Engineer: A tyrosine on a strand of elongation factor P, a bacterial translation factor, faces both helices of our 67-residue minibinder.

The target sequence is: MQAGINDIKNGLSIELEGAVYYVVSYENVKPGKGSAFVRTRLKNIKTGAILERTFRNEKIETAEIDKRTFLYLYTSGDMFEFMDHDTYEQTALHRDQVGEVISYLKENLEATALIYKGQVLTLEPPIFIDLKIVSTEPGIRGDTSKSGNKPAKTETGFVVSVPLFVSEGDVIRIDTRTKQYVGRV

The starting binder is: SKEMIKLIKKEIKRTVKLRQEAVKAIDKAKEAGDEKAEKKAEKERQELLKTLRSLLQLLKDYRKANQ

The two are predicted to dock like this:
Amino acid sequence: MQAGINDIKNGLSIELEGAVYYVVSYENVKPGKGSAFVRTRLKNIKTGAILERTFRNEKIETAEIDKRTFLYLYTSGDMFEFMDHDTYEQTALHRDQVGEVISYLKENLEATALIYKGQVLTLEPPIFIDLKIVSTEPGIRGDTSKSGNKPAKTETGFVVSVPLFVSEGDVIRIDTRTKQYVGRV
Amino acid sequence: SKEMIKLIKKEIKRTVKLRQEAVKAIDKAKEAGDEKAEKKAEKERQELLKTLRSLLQLLKDYRKANQ
């Protein structure tokens, strides 16, 4: 489908130069003389990369993205097996389709599948995920006088910076949008 | 048939829930240091995965037969 610059808003998904993006932010510019234009920040849905693009009197190809909730089942070889939460249809996804979700992958993870033209383009993780710490250097537990962070490896292999008081066996909450520690659970 | 597909979906949902409970039981057993309970829960988790894979295949077969 095609749209004009007046249709640009946050959350609009577009196809541009062989890739799918969504609008993160935009600025309408209406000069006193000359044509209006829109400055945008676009996020590549698959890679997360930010592209800055100015649109002037031009048609924009919109992308219809379907969202489905997928449940992670297991990995078999190089493929990651998911089940559609509503239809119960099993789908095998390649690592490229799983994307950043790979860092949080554990049994029964629910992720959002972004589907374009009948194919899974990528997955989005849940906003918050709770992961158990499996290794980290000992810190002084309960000592709030020493600020600072240390690396910690979670049960999924994801490495995250945590406060010094976090110990092995703790369950922590991670904000998957920032990939940062939120708190202990 | 539609009745069989509905029954298979119900069993899949039940199996997913039971597997989630087995994972929680493994975590509880580890926290308690109870190796016997951990081993039992892990065996149950693996059996439930096998059941789930069988049910998913059965659903796929029934859907294909209804085309």

Analyst: That is target Y88, a broad ring for side chains to pack against. All structures and outcomes here are computed predictions, with no binding measurements behind them.

Engineer: What does K9W+K13W+R53W do in the first trial?

Analyst: Predicted affinity falls steeply. The starting design, our parent, rests both helix 1 lysines on target Y88, while its R53, on helix 2, hydrogen-bonds to target Y74. With the tryptophans, the binder has no reliable placement. Bulk may be the problem, but no single replacement can be blamed.

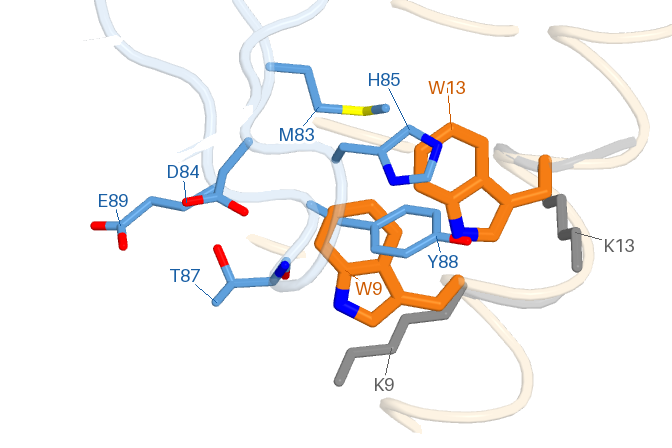
K9W+K13W overlaid on the parent's pose near target M83 and Y88, with old side chains gray, new ones orange and target residues blue. Here and below, any dashes link polar atoms that lie close in one sampled model; the text counts only contacts that most of the models share.

Engineer: And K9L alone?

Analyst: It is predicted to be very harmful. Lysine's contact with target Y88 gives way to an uncertain pose. Perhaps its long, flexible chain suits that ring better than branched leucine does.

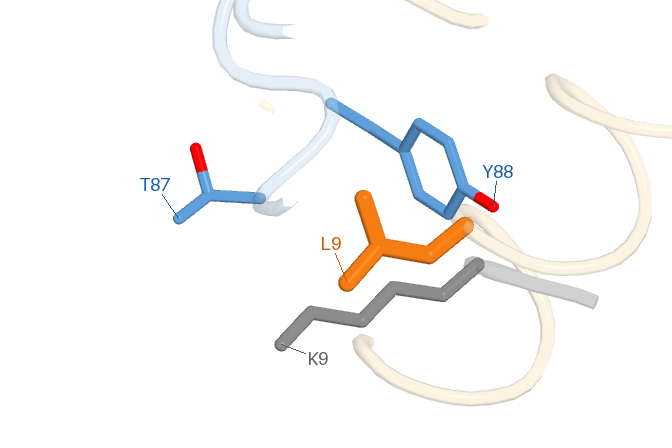
K9L beside target T87 and Y88.

Engineer: What about R53L?

Analyst: That is predicted to be harmless, with no clear gain, so the parent stays. Leucine gives up the hydrogen bond to target Y74 but still packs there, suggesting the bond is dispensable. Binder V23 also gains contact with target E107, and binder L56 with Y88.

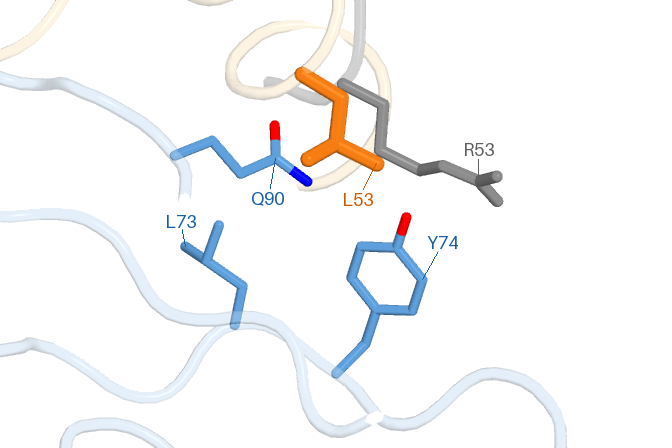
R53L near target L73, Y74 and Q90.

Engineer: How does L49M+R63Y fare?

Analyst: Predicted affinity drops sharply. On helix 2, the parent's L49 lies against target Y74 and its R63 hydrogen-bonds to the backbone of target T87. The variant cannot be placed confidently, and either replacement could be responsible.

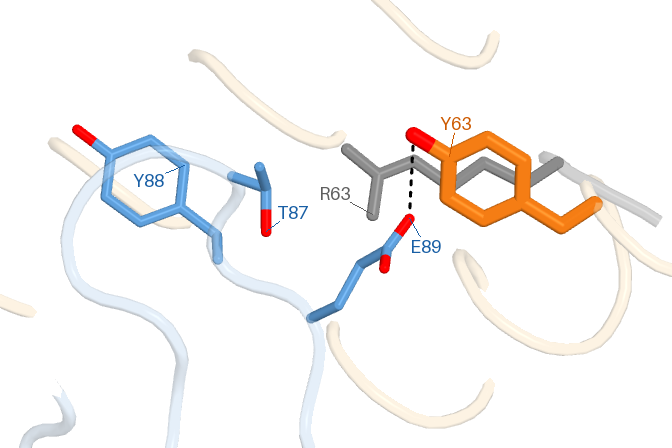
R63Y near target T87, Y88 and E89.

Engineer: What happens with R19N, on helix 1?

Analyst: It is predicted to be harmful. Arginine reaches the backbone of target L73 and forms a salt bridge with target E107. Short, neutral asparagine probably cannot span that space, and the pose becomes doubtful.

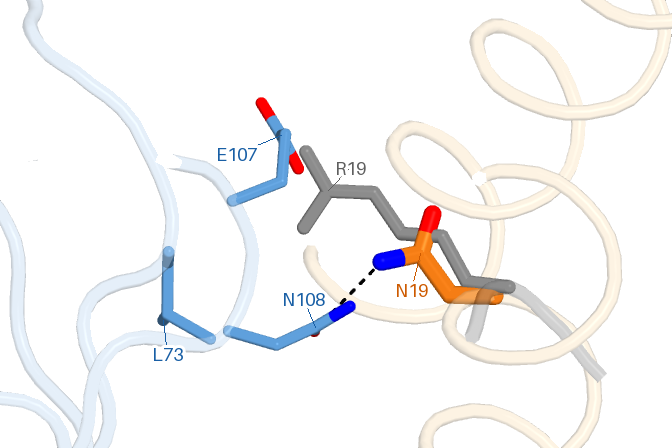
R19N near target L73, E107 and N108.

Engineer: And R63H?

Analyst: Predicted affinity falls a long way, with no dependable pose. Histidine may be too short to reach the target T87 backbone as arginine does. That would also fit the earlier result with tyrosine, which likewise lacks arginine's flexible, charged tip.

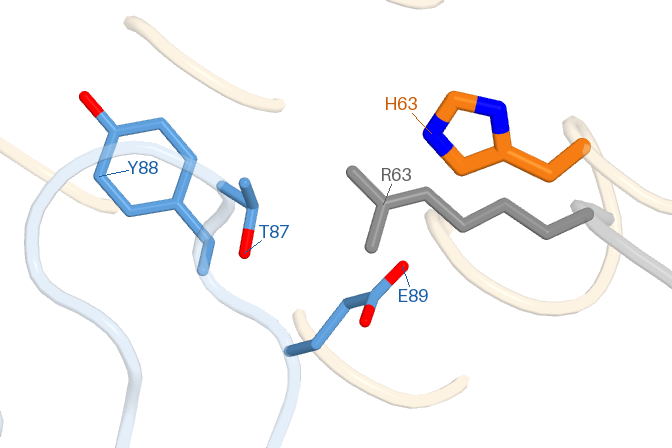
R63H beside target T87, Y88 and E89.

Engineer: What does R45H do on helix 2?

Analyst: Predicted affinity rises, making this the new parent. Arginine's salt bridge with target E107 becomes a hydrogen bond from histidine, and packing continues. A compact polar ring may suit this loop, where binder R19 already supplies positive charge.

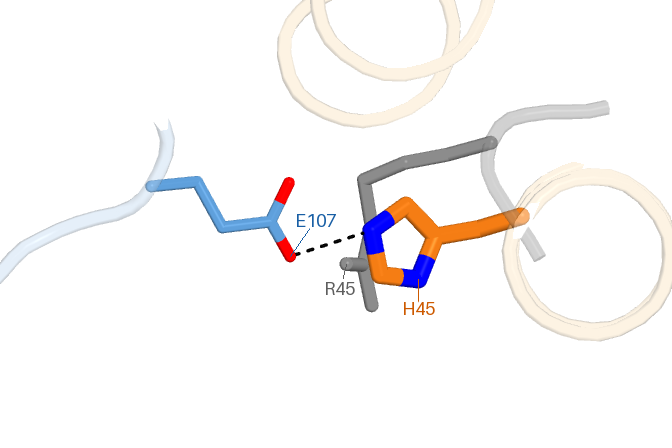
R45H beside target E107.

Engineer: How about V16W+E44K+K64A?

Analyst: The set is predicted to be harmful. On helix 1, valine only grazes target L71 and N108, whereas tryptophan packs against both, plus L73 and M83. However, binder I12 loses target M83 and binder H45 loses E107, so the big ring may displace its neighbors. Positions 44 and 64 make no lasting target contact before or after, though they could still contribute.

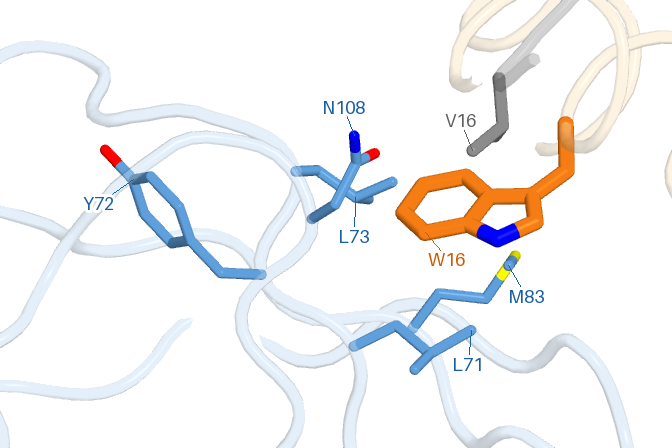
V16W among target L71, L73, M83 and N108.

Engineer: What about Q20H?

Analyst: On this parent, predicted affinity falls heavily. The helix 1 glutamine only brushes target N108, and histidine leaves the pose unresolved. So faint a contact does not explain the loss.

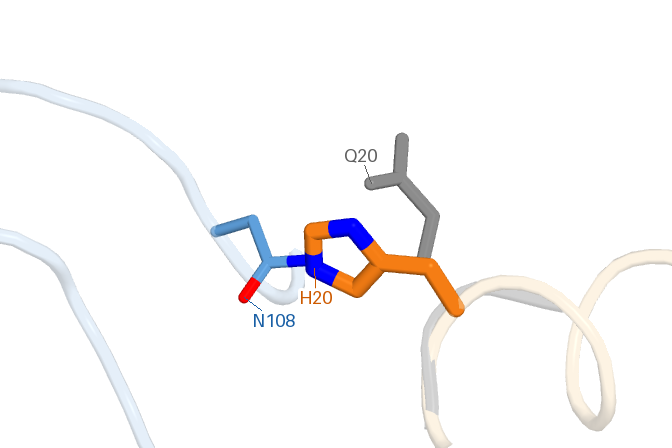
Q20H overlaid on the parent's pose near target N108.

Engineer: And V23L+L49I+L59D?

Analyst: Together they are predicted to be very harmful. In the parent, V23 skims target E107, L49 meets Y74 and L59 meets Y88; the variant has no trustworthy pose. Putting charged aspartate against an aromatic face is a plausible cause, though it is not tested alone.

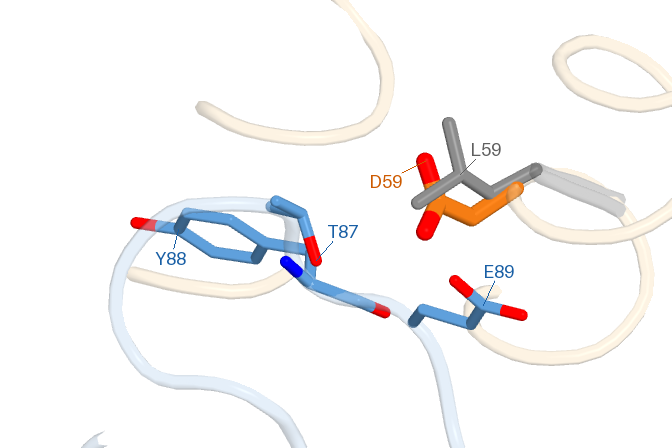
L59D overlaid on the parent's pose near target T87, Y88 and E89.

Engineer: What does L52M do?

Analyst: Predicted affinity falls. The helix 2 leucine lightly touches target L73, and methionine keeps no steady contact. Leucine's more rigid shape may support local packing, but the contacts say little.

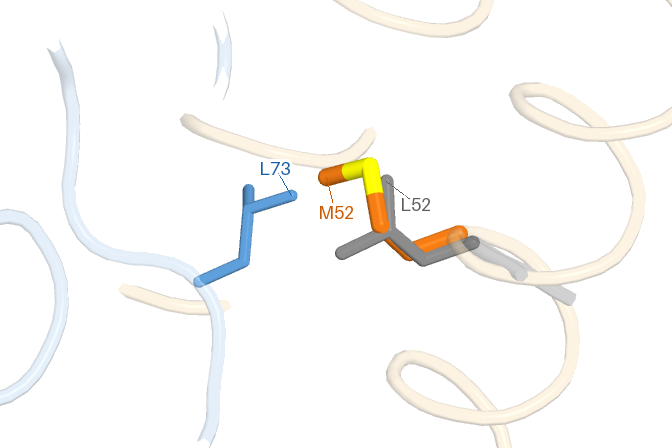
L52M near target L73.

Engineer: How does R19Y+R53L+S54A compare?

Analyst: It is predicted to be helpful and becomes the parent. Tyrosine trades arginine's hydrogen bond and salt bridge for light contact with target L73, E107 and N108. Binder L53 keeps the packing on target Y74, and position 54 stays clear of the target.

Elsewhere, binder V16 takes over target M83 from I12, and binder Q20 packs and hydrogen-bonds with target N108. Binder E31 loses its salt bridge to target K132, and binder H45 its packing on E107. No replacement earns sole credit, but position 19 evidently can do without a charge.

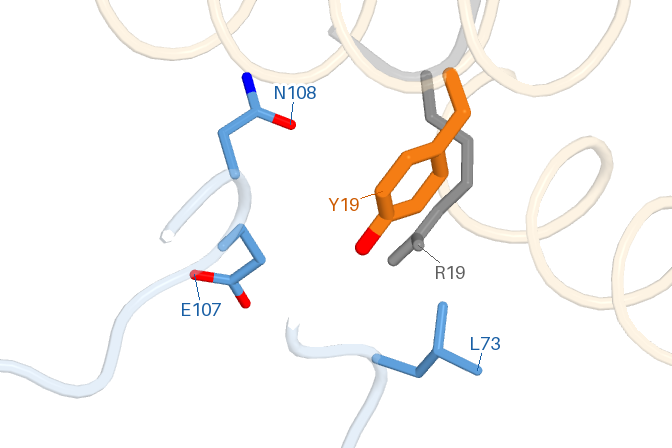
R19Y near target L73, E107 and N108, with the old binder overlaid on the new pose.

Engineer: What about T51K, on helix 2?

Analyst: Predicted affinity rises, and the lysine is carried forward. Neither side chain holds a target contact, although binder L59 regains packing on target Y88. Lysine favors helices more than threonine does, so the benefit may be indirect.

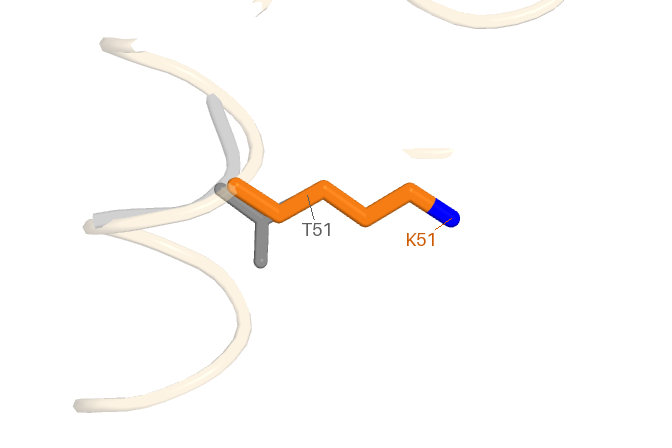
T51K, with no target residue close enough to draw.

Engineer: And K9Y+Q20T+L53F?

Analyst: A large fall in predicted affinity follows, and the binder sits differently. Its Y9 extends beyond target Y88 to L71, M83 and H85, while its F53 stays on Y74. Threonine at 20 touches target E107 but loses glutamine's hydrogen bonds with N108 and E110. Wider packing at one spot apparently does not make up for the rearrangement.

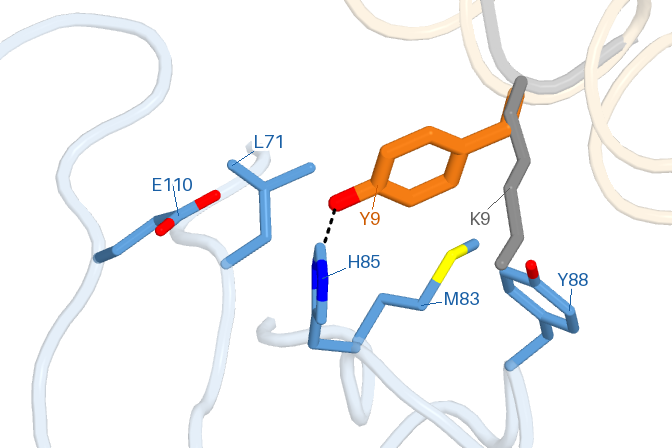
K9Y near target L71, M83, H85 and Y88, with the old binder overlaid on the new pose.

Engineer: What does Q20H+V23F do?

Analyst: The pair is predicted to be helpful, giving a new parent. Histidine hydrogen-bonds to target N108 and E110, as glutamine did, and now packs on both. Phenylalanine covers target E107 and N108 with a broader face than valine's. Binder Y19 gains packing on target L71 and N108 and a backbone hydrogen bond with N108, while binder H45 loses its bond to E107.

Q20H alone was predicted to be very harmful on an earlier parent, so its value seems to depend on context, perhaps on F23 or Y19.

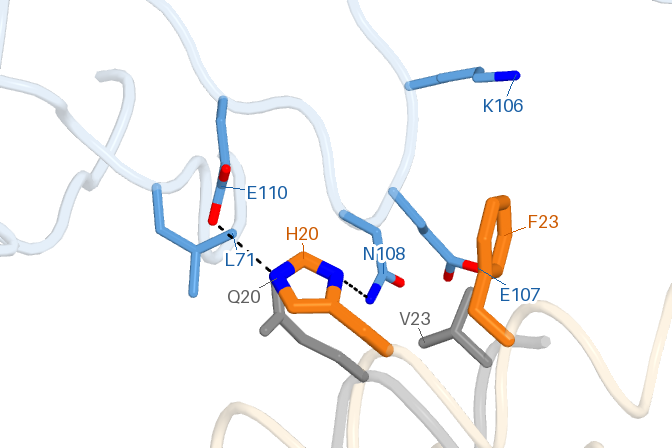
Q20H+V23F against target E107, N108 and E110.

Engineer: How about Y19H+K24E+E42Y?

Analyst: Predicted affinity drops substantially. Histidine at 19 hydrogen-bonds to target N108 but lacks tyrosine's packing there and on L71. Binder H20 loses its bond to N108 and its packing on E110, and binder H45 switches its bond from N108 to E107. Positions 24 and 42 stay off the target. As with asparagine, a smaller residue at 19 may leave the space underfilled, though it is not isolated here.

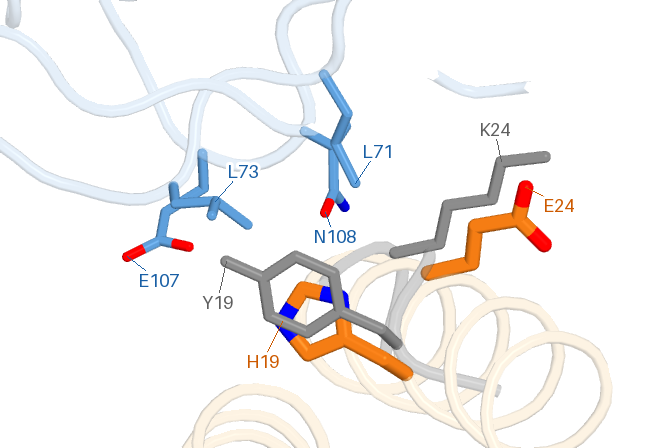
Y19H+K24E, with target L71, L73, E107 and N108.

Engineer: Which design is best overall?

Analyst: The one carrying R19Y+Q20H+V23F+R45H+T51K+R53L+S54A. Its predicted affinity is far above that of the start, and its interface is modelled with confidence.

Its sequence is: SKEMIKLIKKEIKRTVKLYHEAFKAIDKAKEAGDEKAEKKAEKEHQELLKKLLALLQLLKDYRKANQ

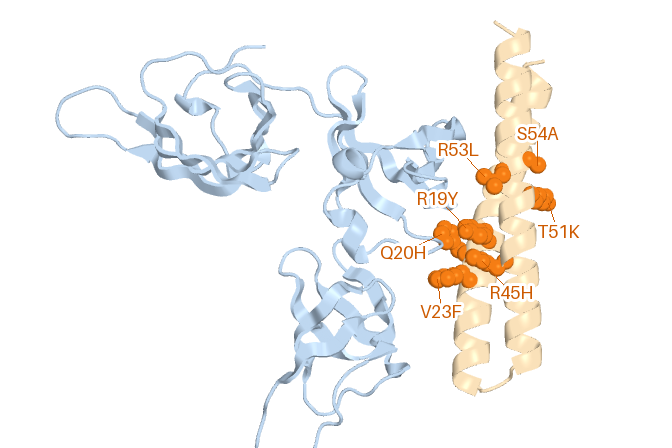
The final complex, with the target pale blue, the binder pale orange and side chains that differ from the start as orange spheres.

Engineer: What does this target want from a binder?

Analyst: The predictions favor covering the target's strands with aliphatic side chains: binder I12, L56, L59 and the stem of K9 on Y88, V16 and L56 on M83, and L53 on L73 and Y74. They also favor a long hydrogen-bond donor, binder R63, reaching the target T87 backbone.

Around target E107, N108 and E110, they favor rings, with binder Y19 and F23 for packing and H20 and H45 for hydrogen bonds, bearing in mind that H20 depends on its surroundings. Away from the interface, helix-friendly K51 is preferred.

They argue against replacing binder K9, L52 or R63 with the residues tried, and against small polar side chains at 19. More tentatively, since these came in combinations, they disfavor tryptophan at 16 and aspartate at 59.